Biochemist: The target is the HalOD1 output domain-containing protein from Salinigranum halophilum, possibly just one domain of it: MPLADHPAPSETALTTTWREERLEVDPATNTYRARCRADEVVSTAVVLTVAALRDCAPTDLPPLLTAVDPDALAGLVTHESTTAMTTFVYADCTVTVRSTGDVSVTPARRP

The starting nanobody, numbered sequentially along its chain, is: QVQLQESGGGLVQAGGSLTLSCAVSGLTFSNAAIGWFRQAPGKEREFVAAIRWSDGSTYYTDSVKGRFTISRDNAKNTVFLQMNSLKPEDTAVYYCAALVKNIDPGTRTLEVNFYWGQGTQVTVSS

Predicted complex (target, then binder):
Amino acid sequence: MPLADHPAPSETALTTTWREERLEVDPATNTYRARCRADEVVSTAVVLTVAALRDCAPTDLPPLLTAVDPDALAGLVTHESTTAMTTFVYADCTVTVRSTGDVSVTPARRP
Amino acid sequence: QVQLQESGGGLVQAGGSLTLSCAVSGLTFSNAAIGWFRQAPGKEREFVAAIRWSDGSTYYTDSVKGRFTISRDNAKNTVFLQMNSLKPEDTAVYYCAALVKNIDPGTRTLEVNFYWGQGTQVTVSS
């Protein structure tokens, strides 16, 4: 009997790896921070960071395109030391992306 | 490769209706969202509506809720935007868009890719 091919990593495993290897968490402000590298897509960094904060699979999140134009987001991230940034709400989180590639995510305020 | 082709744009009187279509080809993954953005002259492109391919969940910007309906035909790989009660402020170039999320087993990463159509003009005269 041939065995099934090995599956791709689960989305939960990808989120766990992202949390362990790429995130800095400030527990005082509940802020999740990551740096998008020059060879990475900033939309991926946003989705994985929000999924880590929400403790869910990336597929459980609403589509990113409901919250931001991904081309505008990619165009912002030049990896230069400028002050350009954008802030938007996605999946009940406040997301800030800076031109440096820095991504910061906090929960949106809820009573 | 994912390709998106819009059709159905045109000139319509305020209060009228129009249906946009987006033919999708090259989509090999079930984890995609297909939708519509619009760009009016001198404004940034803005989200209008989207449908998640896997489960049919729909999302709308507030200004079109109750007036626009997004739907899909899986047999033809086509997404539709039914636009009712059109207003002059709905005048824009409408773009079909796809967001595709894949897990790449070789790199062990989540890939998020975004694709645009070329746009179709919708003009609503008062």

Structural biologist: Every structure and binding outcome here comes from prediction, not measurement.

Biochemist: What does R52E do in CDR2?

Structural biologist: It scores far above the starting design and becomes the parent sequence. Arg52 hydrogen-bonds to the backbone of the target's Leu61, whereas glutamate rests against nearby Pro63. The binder's Lys101 takes over the Leu61 bond and meets the target's Thr59, though some other CDR3 contacts are lost. The shorter side chain may let the loops settle better.

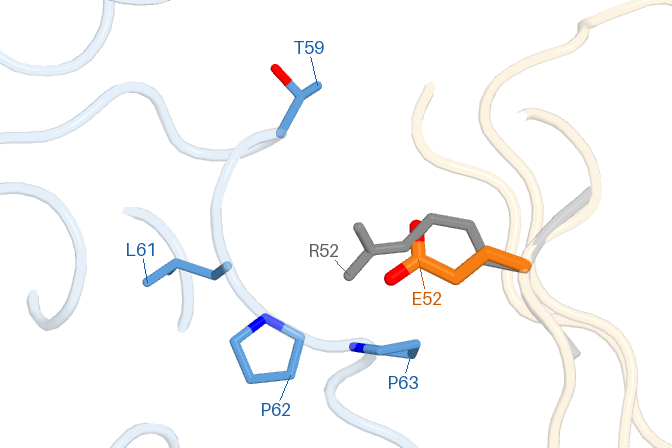
R52E beside target Thr59, Leu61, Pro62 and Pro63, with the old side chain gray, the new one orange and target residues blue. Only one of the repeated predictions is pictured each time, with dashes for its possible hydrogen bonds; the text follows the consensus of the predictions, so the two can differ.

Biochemist: And Y59D, also in CDR2?

Structural biologist: Predicted binding is much weaker. Tyr59 lies against the target's Pro62, Pro63 and Thr66, and with aspartate no reliable binding arrangement emerges. Aromatic rings pair well with prolines, which a small charged group probably cannot imitate.

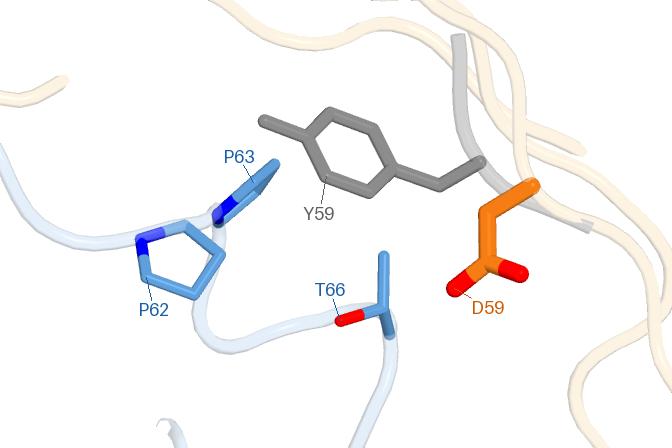
Y59D with target Pro62, Pro63 and Thr66.

Biochemist: How does E111Q fare in CDR3?

Structural biologist: It scores about level with the parent sequence, which stays. Both side chains only graze the target's Thr44, so the charge seems unimportant.

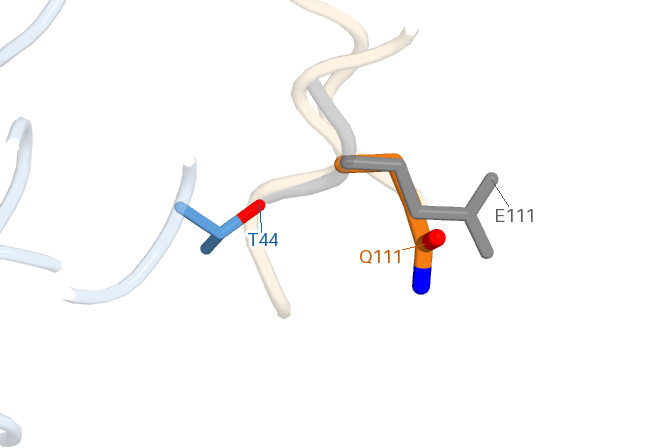
E111Q with target Thr44.

Biochemist: What about its neighbor, with V112Y?

Structural biologist: That candidate scores far below the parent sequence. Val112 fits against the target's helical Ser43, Thr44 and Val47. Tyrosine keeps the backbone hydrogen bond to Thr44 but loses Ser43, and the binder's Lys101 loses both its bonds to the target backbone. The ring probably displaces CDR3.

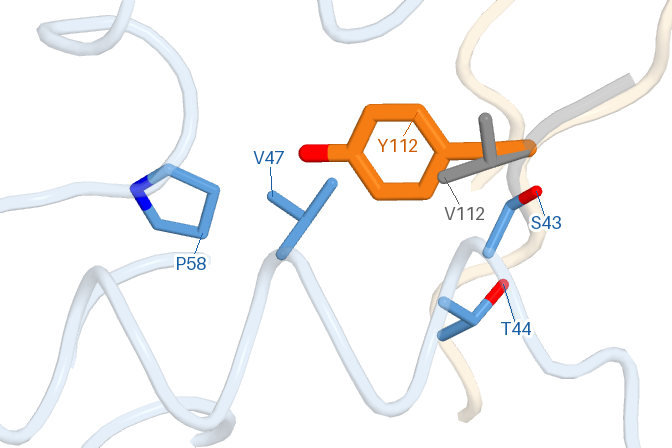
V112Y with target Ser43, Thr44, Val47 and Pro58.

Biochemist: What happens with I103G in CDR3?

Structural biologist: Predicted binding is weaker. Ile103 leans on the target's helical Glu11 and Leu14, which glycine hardly reaches. The replacement likely costs nonpolar contact and loosens the loop.

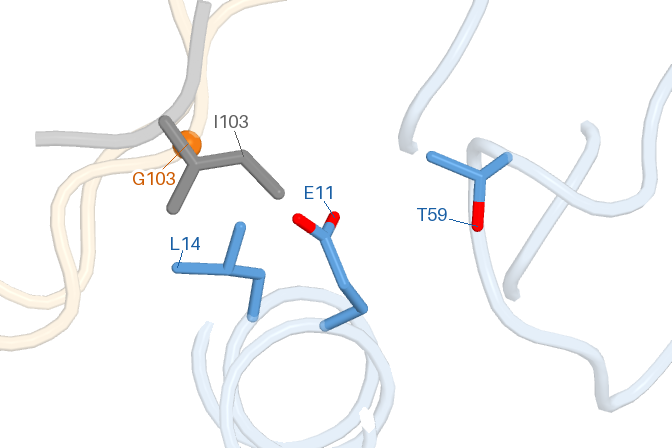
I103G with target Glu11, Leu14 and Thr59.

Biochemist: And A98Y, at the base of CDR3?

Structural biologist: It scores below the parent sequence. Ala98 just brushes the target's Leu65, and tyrosine finds no consistent partner. Its bulk may disturb the binder itself, but the contacts don't settle that.

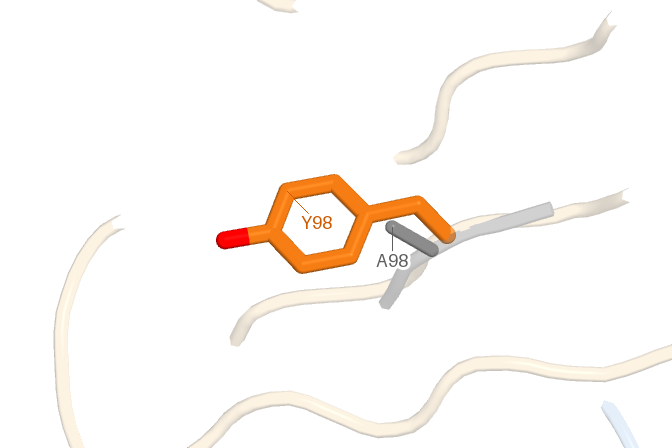
A98Y, with no target residue close enough to draw.

Biochemist: How does K101D compare, further along that loop?

Structural biologist: Predicted binding comes out weaker. Lys101 hydrogen-bonds to the backbone of the target's Pro58 and Leu61 and lies along Thr59. Aspartate loses those bonds and scarcely reaches Thr59. A short, negative side chain probably suits these backbone oxygens poorly.

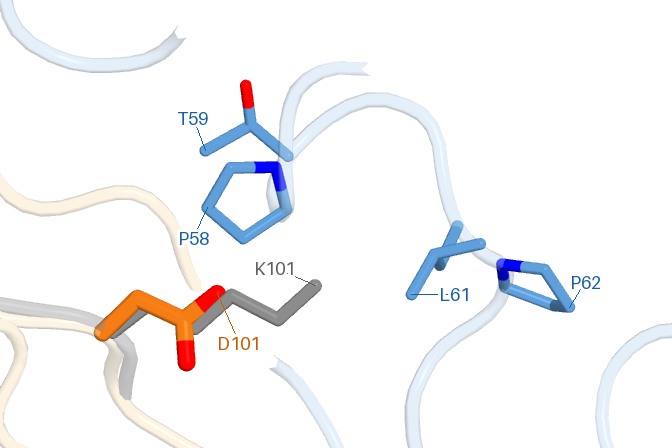
K101D with target Pro58, Thr59, Leu61 and Pro62.

Biochemist: What does N31P do in CDR1?

Structural biologist: It scores far below the parent sequence. Asn31 sits against the target's Thr59, while the proline candidate has no dependable predicted placement. Proline restricts the backbone and lacks an amide hydrogen, so it may distort CDR1.

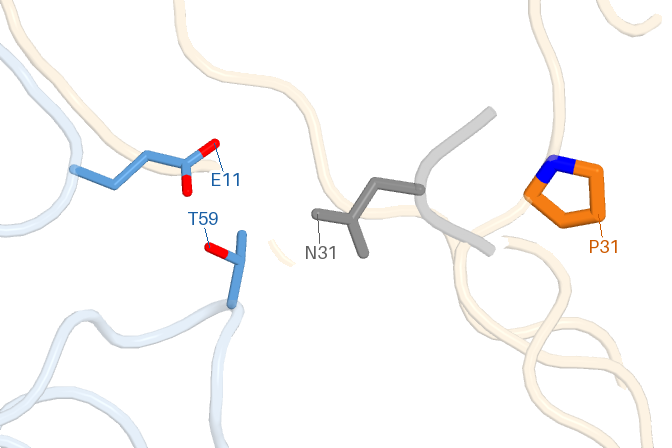
N31P laid onto the parent sequence's pose, with target Glu11 and Thr59.

Biochemist: And K101L, in CDR3?

Structural biologist: Predicted binding is stronger, making this the new parent sequence. Leucine gives up lysine's hydrogen bonds to the target's Pro58 and Leu61 but stays snug against Thr59. Since aspartate loses that fit too, nonpolar contact seems to matter more than the bonds. Leucine may also be cheaper to shield from water than either charged residue.

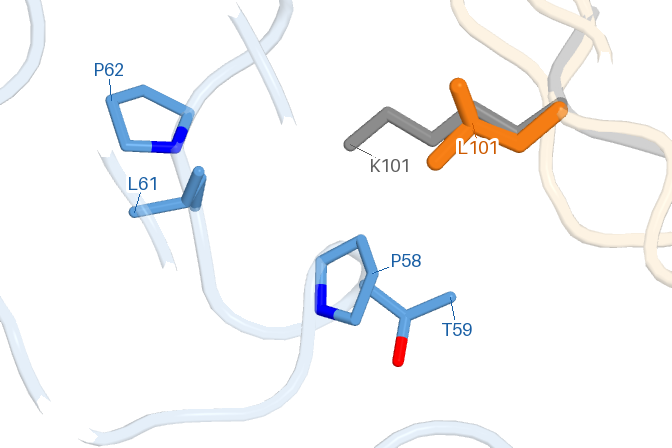
K101L with target Pro58, Thr59, Leu61 and Pro62.

Biochemist: What comes of A50M in CDR2?

Structural biologist: The candidate scores below the parent sequence. Ala50 skims the target's Leu65 and Thr66, and methionine presses on both, plus Pro63. However, the binder's Phe47 loses target Leu65, and its Val112 loses the backbone bond to target Thr44. The added bulk seems to shift existing contacts.

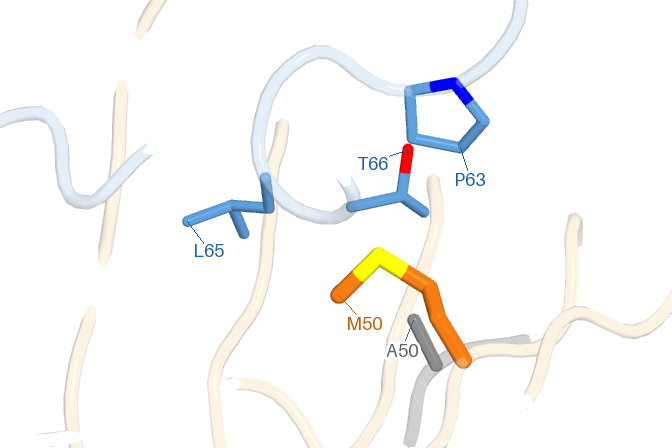
A50M with target Pro63, Leu65 and Thr66.

Biochemist: How about A98I?

Structural biologist: Predicted binding is essentially unchanged, so the parent sequence stays. Like alanine, isoleucine only brushes the target's Leu65. This position apparently accepts moderate bulk, though not tyrosine, without benefiting.

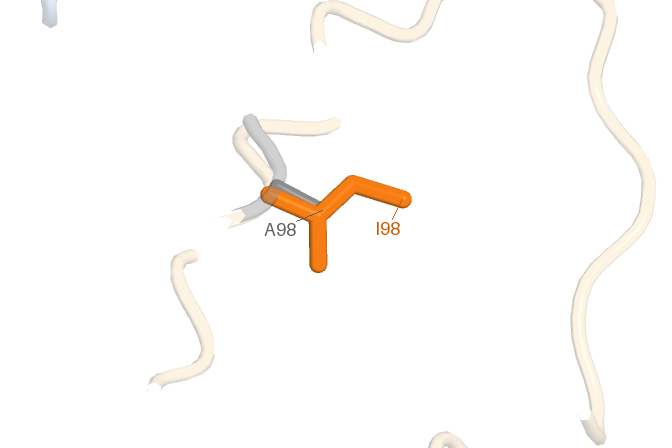
A98I, with no target residue near enough to show.

Biochemist: And A33L in CDR1?

Structural biologist: Predicted binding is far weaker. Ala33 tucks against the target's Pro63, and with leucine the complex cannot be modelled with confidence. There is probably room for little more than a methyl group.

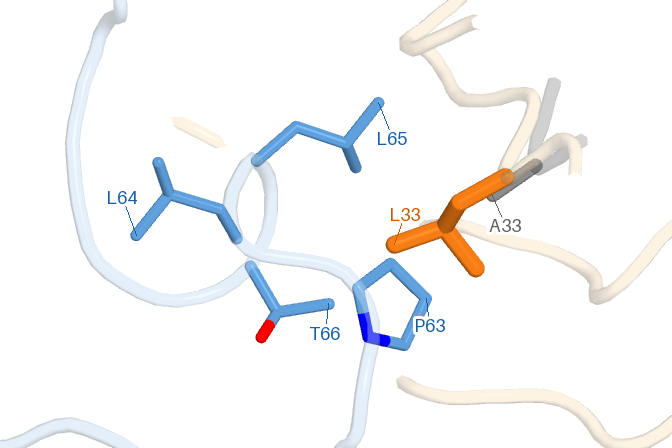
A33L laid onto the parent sequence's pose, with target Pro63, Leu64, Leu65 and Thr66.

Biochemist: Where does I103R land?

Structural biologist: Far below the parent sequence. Arginine forms a salt bridge with the target's Glu11 and a hydrogen bond to Ser10, but abandons isoleucine's contact with Leu14. The binder's Leu110 also slips off target Thr44. Taken with glycine, this suggests that nonpolar cover of Leu14 matters more than exposed polar bonds.

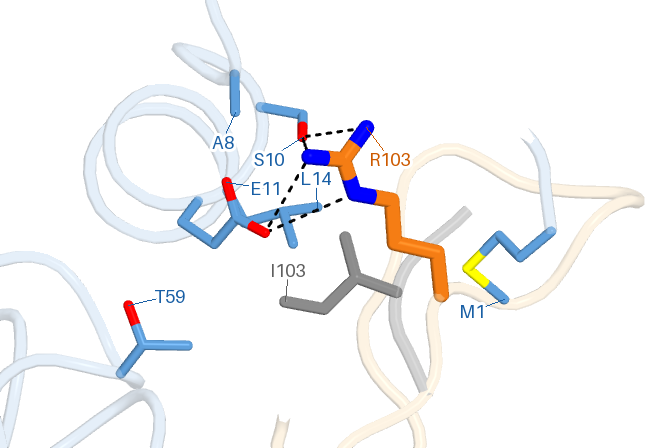
I103R with target Ser10, Glu11, Leu14 and nearby residues.

Biochemist: What about E111F?

Structural biologist: It scores below the parent sequence. Phenylalanine, like glutamate, is only marginally in touch with the target's Thr44, so the contacts offer no explanation. Given that glutamine is tolerated, this position may prefer a polar group.

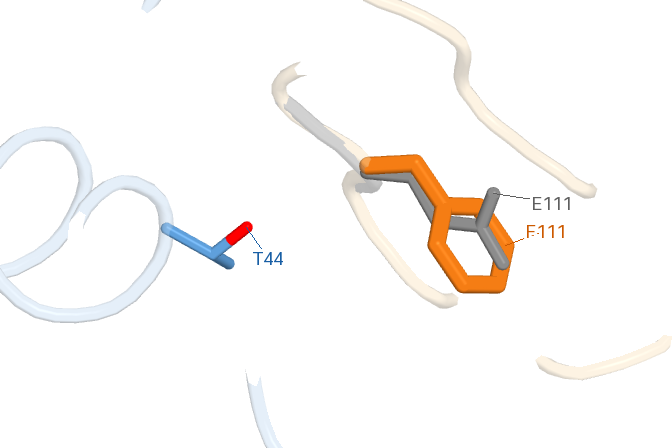
E111F with target Thr44.

Biochemist: And T109A, nearby in CDR3?

Structural biologist: Predicted binding weakens. Threonine and alanine both just graze the target's Leu14, leaving the cause unclear. Threonine may help shape the loop.

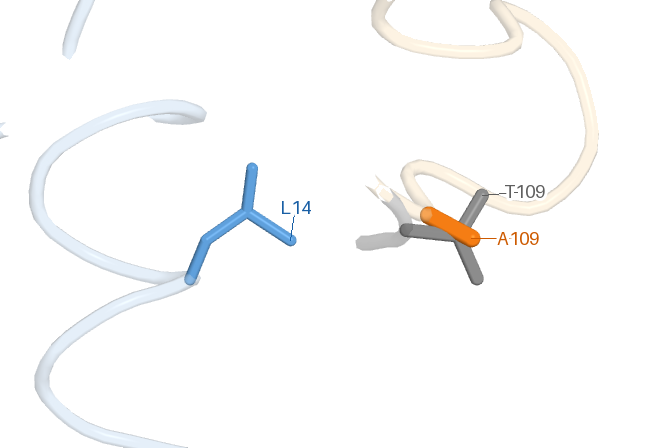
T109A with target Leu14.

Biochemist: What does L99E do in CDR3?

Structural biologist: It scores far above the parent sequence and is carried forward. Leu99 rests on the target's Leu64 and Leu65. Glutamate keeps both contacts, adds Pro63, and hydrogen-bonds to the backbone of both leucines, while the binder's Leu101 gains target Pro58. Those leucines begin a helix, where backbone amides lack partners, so the carboxylate plausibly caps it.

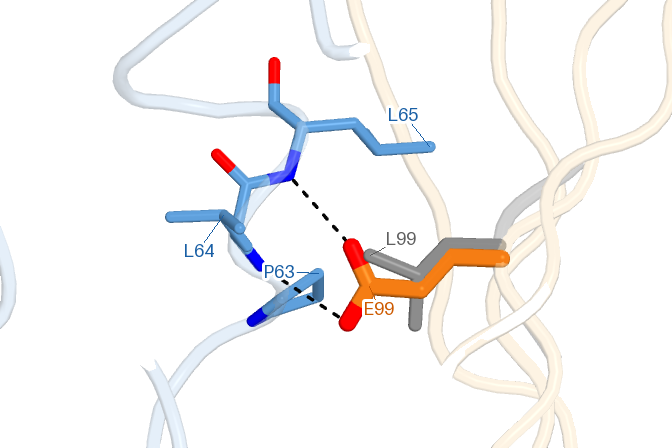
L99E with target Pro63, Leu64 and Leu65.

Biochemist: Which design is best overall?

Structural biologist: R52E+K101L+L99E, with a confidently modelled interface and much stronger predicted binding than the starting nanobody: QVQLQESGGGLVQAGGSLTLSCAVSGLTFSNAAIGWFRQAPGKEREFVAAIEWSDGSTYYTDSVKGRFTISRDNAKNTVFLQMNSLKPEDTAVYYCAAEVLNIDPGTRTLEVNFYWGQGTQVTVSS

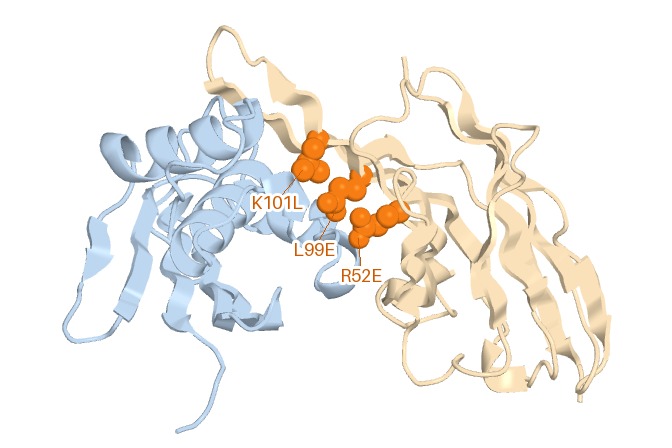
The final complex, with the target pale blue, the binder pale orange and side chains that differ from the start as orange spheres.

Biochemist: So what does this target want from a binder?

Structural biologist: The predictions favor a close fit around the target's Pro58 to Thr66. On the binder, that means glutamate at 99 for the helix backbone, leucine at 101, glutamate over arginine at 52, an aromatic Tyr59 and small residues at 33 and 50. The binder's Ile103 and Val112 supply compact nonpolar contact with the helices bearing target Leu14 and Thr44.

Other contacts persist but are untested by replacement. The binder's Leu110, Phe37, Phe47 and Phe114 add nonpolar surface, its Arg45 forms salt bridges with target Asp69 and Asp71, and its Trp116 hydrogen-bonds to that same Asp71.

The predictions disfavor extra bulk at binder positions 33, 50 and 112, aromatic rings at 98 and 111, proline at 31, aspartate at 59 or 101, alanine at 109, and glycine or arginine at 103. New contacts appear to help only when they preserve the surrounding fit.